Engineer: The target is a carboxymuconolactone decarboxylase-like domain-containing protein from leotiomyceta: MSAPTKTQNCLVPYVDIDAVPAEVAAAITHLPYRRNIFYLLGHSHGSFPRLMSVYANFFDGTRRILPLLDWQLVVLRISAALDAEYEWDVNAPVARINGMPEEKFAALKRSAGGGAEALAKEASFTERDRAILQLVDEQLATYTNTEKTVQQAKKLMTVEELVEVYIVLGVYALIARITKGLRIDLDGEIPGLEEHLNKVVTRD

The starting nanobody is: EVQLVESGGGLVQAGGSLRLSCVASGIIVEDSFMAWYRQPPGNERDWVATILAVITNYADSVKGRFTVSRDNAKNTLYLQMNSLEPEDTATYYCWDVLDNIWGQGTLVTVSS

A model of the two together, with the target as the first chain:
């Protein structure tokens, strides 16, 4: 019989939910399962509840401008490029249950940091995928985009979708920054996770 | 100018059901982070349920018995309460979480 003892790696304590304002507690527990990221962000009493509303909009297919798998493509690319294991672990199941092919997960990691040539080598990426990934990769490397990259993206998506790529990039790079910077602990196994995700993340 | 008005409370026997309504003005319920809380007599307010976008969550004490929902055409938040127990006796409040606006509450009394 193993008796696993988890050592907390996180550099700050997680929020004590009984010690925060009610609106913070409501935001921390808005999902029917625990995520350490909410107990970490919850230290920011004024900002976190409002940030949570922004993230919750991406869970809702009626509010999300980007298709579910494009949203997840951006998030997983950020995670791969920044080596953000927590964010990858949280989001990969969402993409998988919604039909992202396994070869695309491998391609996302393999091609990170390899530029346009590496993207072109990956047969699993569509033209739309490559346009999205080029936007993300340039942003992470240079904090801007070339006009050529933007013009190519405009051929393949609406202006509304294009702007949402930048919004997703910004708010999920925030997650990568805090989770890596403060060494968040992984959530571990969540009983019934697939059933939960099918309920809380809705399709297009 | 945000106003929340709860209704639907009353006296019910254990095992019964009630549906509470929270009619909102000054906000759009569909777009809002909303919650139900309850205050048992002589006690603090306890969380009951939240709704944010399509996500709902419930206190362990009411899971499986209570359901939060909304009617966007009527700008109304609902709490369906089934299999009521005497411990559910409380004043029930709806809450606009981000604006920190509470309704005046509706009393539910569950007799044994």

Where do they meet?

Analyst: At a largely helical site. All structures and outcomes here come from computation, not measurement, and numbering is sequential along each chain, without an antibody scheme. In the binder's CDR2, L52 lies against target H30, S53 and A56, I55 meets target H30, L31, F59 and V200, and N57 hydrogen-bonds to the target backbone. In CDR1, D31 forms a salt bridge with target R63, and F33 covers target A26 and A27. CDR3 reaches target A22, E23, P49 and R50.

Engineer: With that nanobody as the reference, what does D31->E + L52->F + V54->A + I55->H do?

Analyst: It ranks far worse, with no reliable pose. Binder L52, V54 and I55 supplied nonpolar contacts, so reshaping them may spoil the fit, but no substitution is isolated.

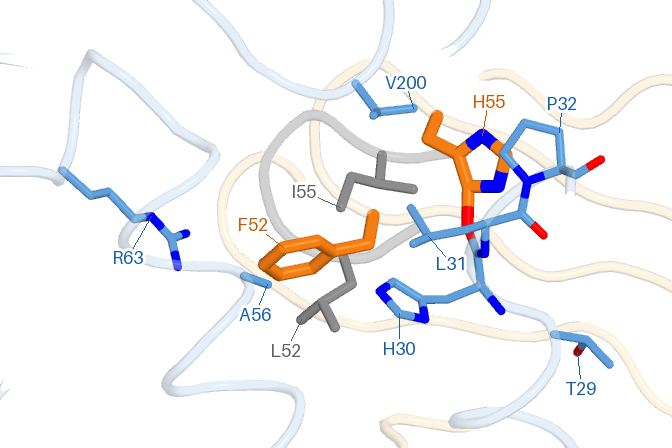
Binder I55->H and L52->F near target H30, L31 and A56, with old side chains gray, new ones orange and target residues blue. Each close-up shows one of several predicted models, with close polar atoms joined by dashes; the text goes by what most predictions agree on, which may be fewer bonds.

Engineer: And D31->Y + F33->W + T50->P + V97->I?

Analyst: Predicted affinity is about unchanged, so the reference stays. Binder Y31 touches target R63 without the salt bridge, while W33 reaches target P49 and M52. Gains and losses may cancel.

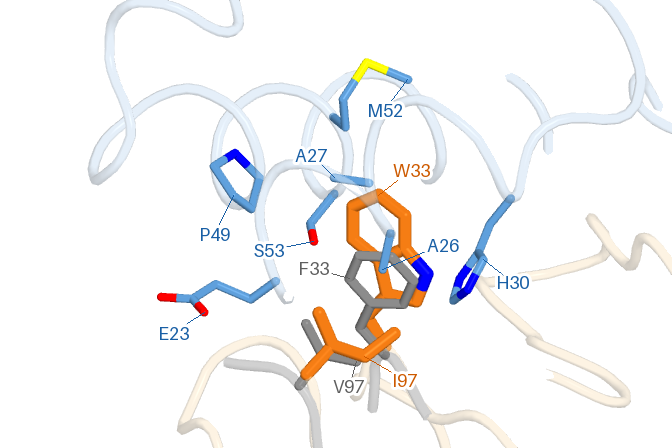
Binder F33->W and V97->I near target E23, A27, P49 and M52.

Engineer: What about E30->I + A53->K + N57->F + V97->R?

Analyst: Predicted affinity falls sharply, and the binder's placement is uncertain. Phenylalanine cannot reproduce asparagine's side-chain hydrogen bonding, one possible cause among several.

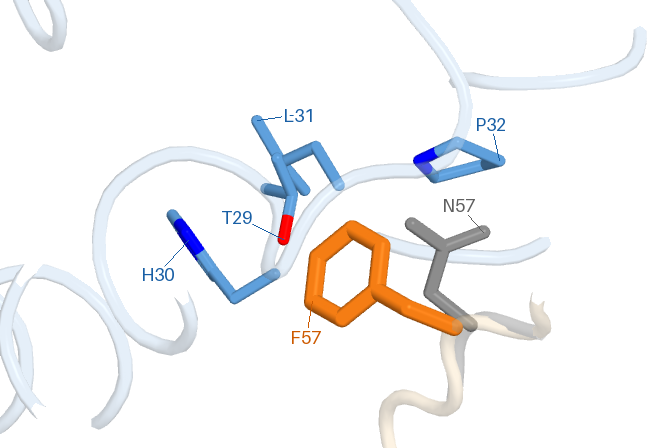
Binder N57->F, overlaid on the earlier pose, near target T29 through P32.

Engineer: F33->Y alone?

Analyst: It is predicted to impair binding severely. The added hydroxyl may suit target A26 and A27 poorly, though no dependable pose confirms that.

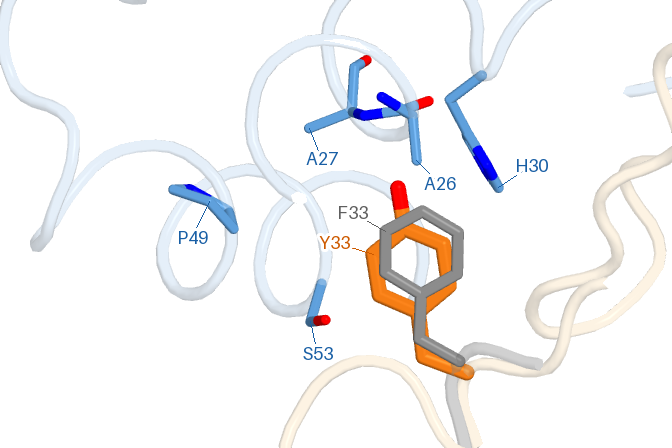
Binder F33->Y near target A26 and A27.

Engineer: How does D31->L + T50->H + L52->M + T56->S fare?

Analyst: This mutant ranks far worse and cannot be placed reliably. It removes a charge facing target R63 and alters residues beside target H30; either could matter.

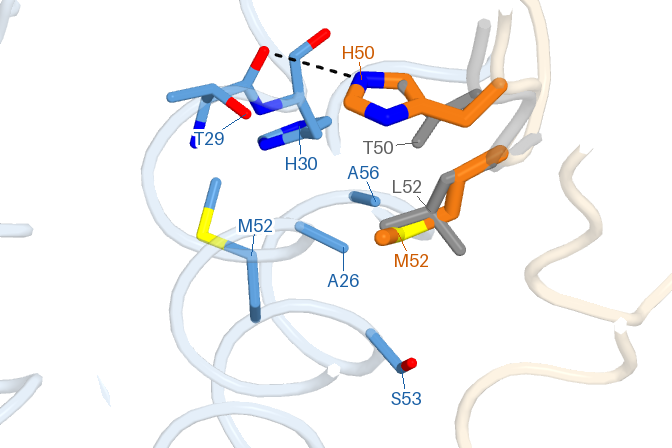
Binder L52->M and T50->H near target H30, S53 and A56.

Engineer: And N57->S + L98->E?

Analyst: The modelled interaction gets much weaker, without a settled pose. Serine may be too short to reach the target backbone. Glutamate might seem suited to target R50, but it replaces a leucine that nestled against that residue and target P49.

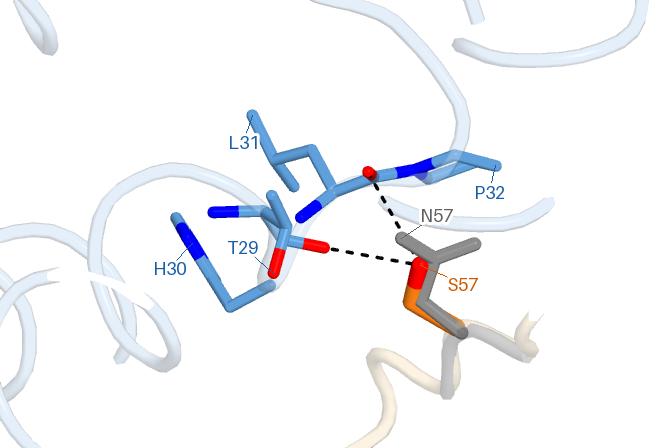
Binder N57->S near target T29, L31 and P32.

Engineer: What does N57->W do?

Analyst: It ranks far worse, leaving no trustworthy pose. Asparagine hydrogen-bonded to the backbone of target T29 and L31, and a bulky indole probably cannot match that geometry.

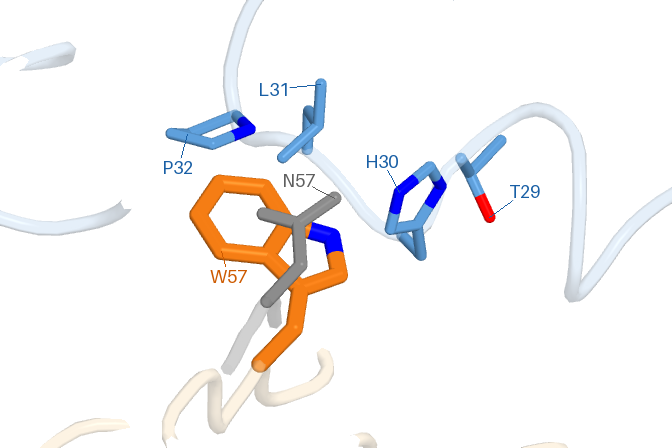
Binder N57->W near target T29 through P32.

Engineer: L52->Q + I55->Q?

Analyst: Predicted affinity falls steeply, and the new contacts are unresolved. Polar amides are plausibly poor replacements for hydrocarbon against target A56, L31, F59 and V200.

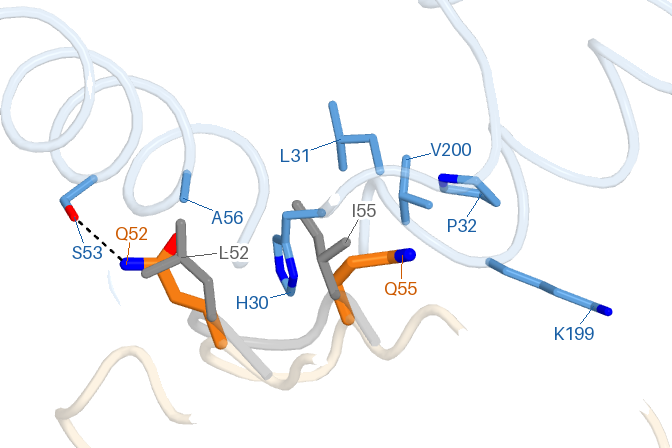
Binder I55->Q and L52->Q near target L31, A56 and V200.

Engineer: What about I55->F?

Analyst: It is predicted to improve binding and becomes the reference. The ring keeps isoleucine's partners and adds target A56, while binder V54 gains target F59 and V200. Phenylalanine seems to fill this hydrophobic patch more completely.

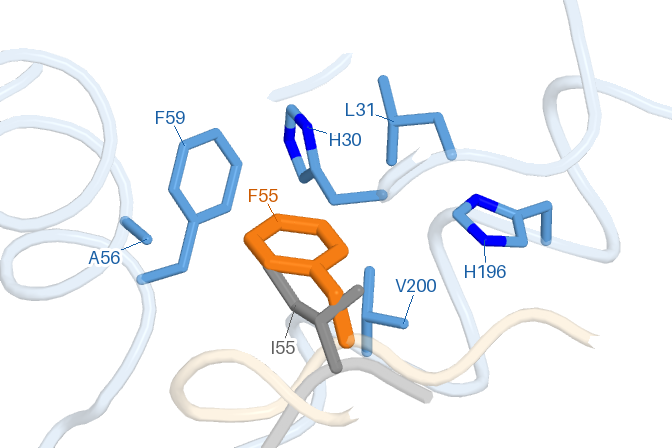
Binder I55->F near target L31, A56, F59 and V200.

Engineer: And F55->W?

Analyst: That ranks far worse, so F55 stays. Tryptophan adds target M52 and Y55, plus a hydrogen bond to the target V200 backbone, but binder L52 loses target H30 and binder V54 loses target V200. The larger ring may displace its neighbours; extra contacts need not mean a better fit.

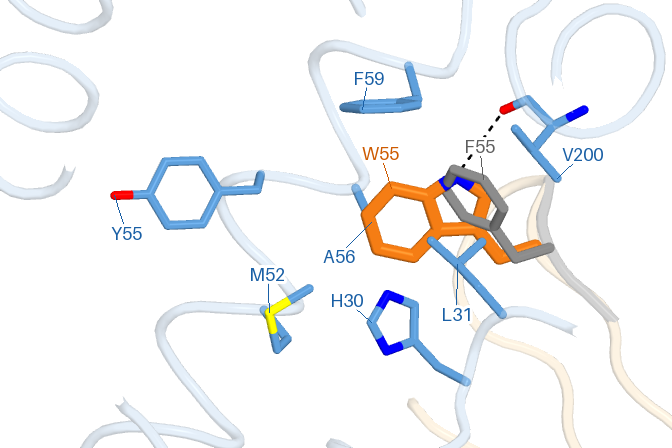
Binder F55->W near target M52, Y55, F59 and V200.

Engineer: How about S32->G + M34->L + V97->I + D99->N?

Analyst: The modelled interaction gets stronger, and all four join the reference. Binder I97 keeps target E23 and adds A26, N99 grazes target R50, and binder positions 32 and 34 still make no steady contact. Target H30 exchanges binder L52 and F55 for framework Y37 and W47. The credit cannot be divided among the substitutions.

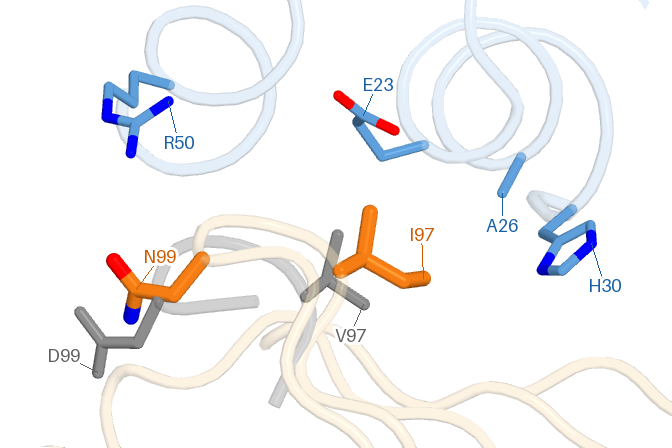
Binder V97->I and D99->N near target E23, A26 and R50.

Engineer: L52->I + I97->L?

Analyst: Predicted affinity falls a long way. Binder position 97 keeps its partners, whereas position 52 loses target L31 and M52 and picks up H30. Branching nearer the backbone may fit poorly at 52, though that substitution is not isolated.

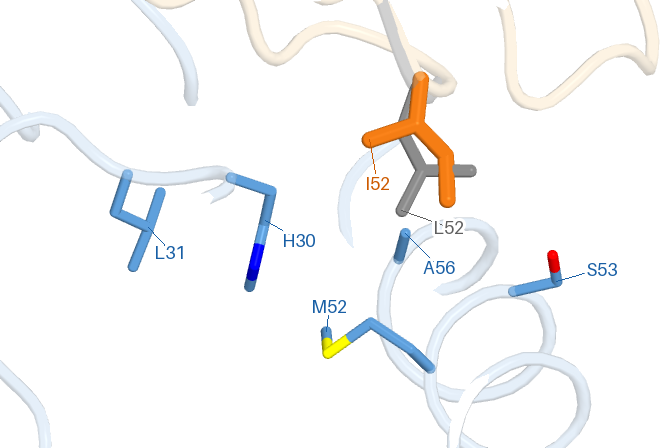
Binder L52->I near target H30, L31 and M52.

Engineer: What happens with D31->L + V54->Y + F55->L + N57->Y?

Analyst: It ranks far worse, with no credible placement. The reference's salt bridge to target R63, packing around target F59 and hydrogen bond to the target H30 backbone could all be disturbed.

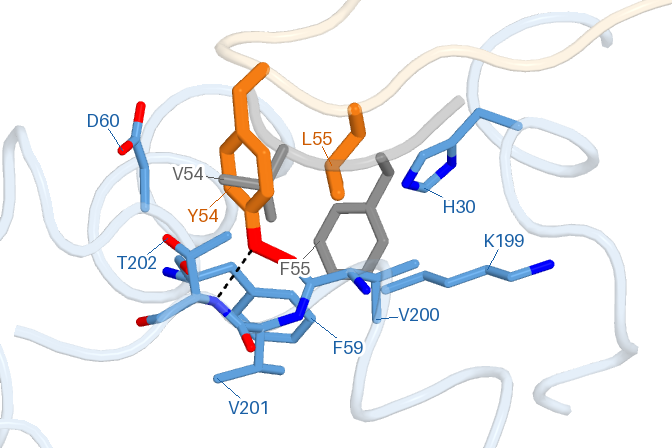
Binder V54->Y and F55->L near target F59, D60 and V200.

Engineer: And T50->V + I97->L?

Analyst: Predicted affinity rises, making this the reference. Binder V50 still rests against target H30, without threonine's hydrogen bond. L97 trades target E23 for A27 while keeping A26, a plausibly better setting for a hydrophobic side chain. That also casts more suspicion on L52->I in the earlier pair.

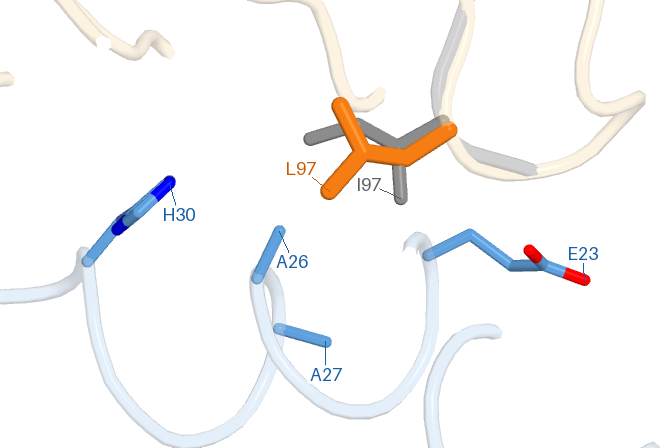
Binder I97->L near target E23, A26 and A27.

Engineer: What does L97->V do?

Analyst: The modelled interaction gets far weaker. Valine touches target E23 instead of A26 and A27, and binder N100 loses target E23. Leucine's reach to the alanines appears important in this background.

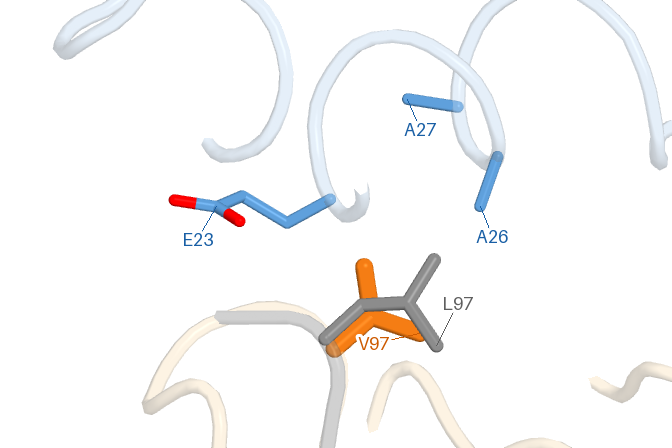
Binder L97->V near target E23, A26 and A27.

Engineer: F55->L + N100->L?

Analyst: The pair is predicted to impair binding greatly, and the pose is uncertain. It removes the ring against target A56, F59 and V200 and a polar neighbour of target E23; either loss may contribute.

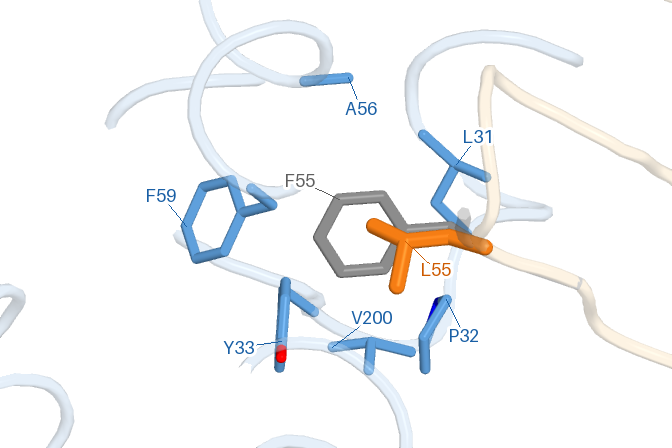
Binder F55->L, overlaid on the earlier pose, near target A56, F59 and V200.

Engineer: And E30->L + L52->F + F55->R + L98->F?

Analyst: This mutant ranks far worse and has no reliable pose. Possible causes include losing binder E30's salt bridge to target R63 and bringing a charge to the hydrophobic patch.

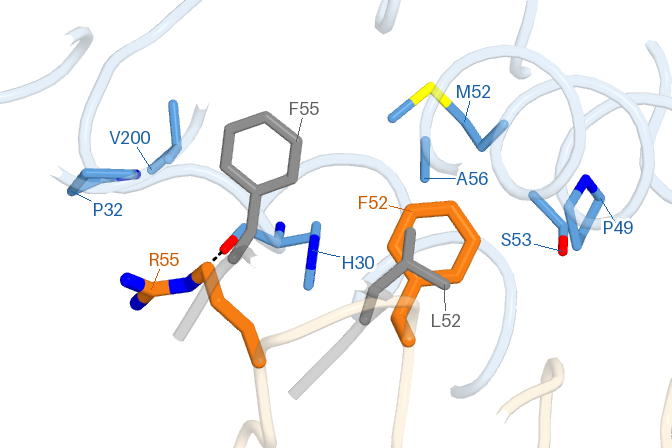
Binder L52->F and F55->R near target M52, A56 and V200.

Engineer: Which design ranks best overall?

Analyst: The one carrying S32->G + M34->L + T50->V + I55->F + V97->L + D99->N, which ranks far better than the start and has a confidently predicted interface: EVQLVESGGGLVQAGGSLRLSCVASGIIVEDGFLAWYRQPPGNERDWVAVILAVFTNYADSVKGRFTVSRDNAKNTLYLQMNSLEPEDTATYYCWDLLNNIWGQGTLVTVSS

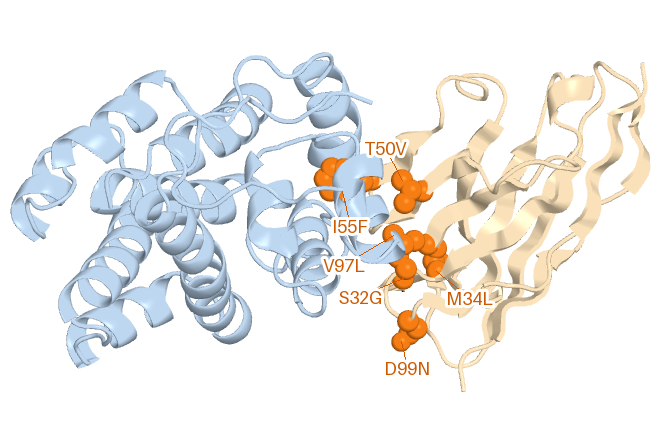
The final complex, with the target pale blue, the binder pale orange and side chains that differ from the start as orange spheres.

Engineer: What does this target want from a binder?

Analyst: The predictions favor closely fitted hydrophobic side chains. Single substitutions support binder F55 against target A56, F59 and V200, and binder L97 against target A26 and A27. They also favor binder F33 over tyrosine and the small, hydrogen-bonding N57 over tryptophan.

Combined mutants and contacts suggest, less directly, keeping binder L52, V54, W95 and L98 for packing, acidic E30 and D31 for target R63, and binder Y37, W47 and V50 around target H30.

The predictions argue against tryptophan at binder position 55 and shortening L97 to valine, and more tentatively against polar or charged replacements at 52, 55 and 98. Shape appears to matter as much as hydrophobicity.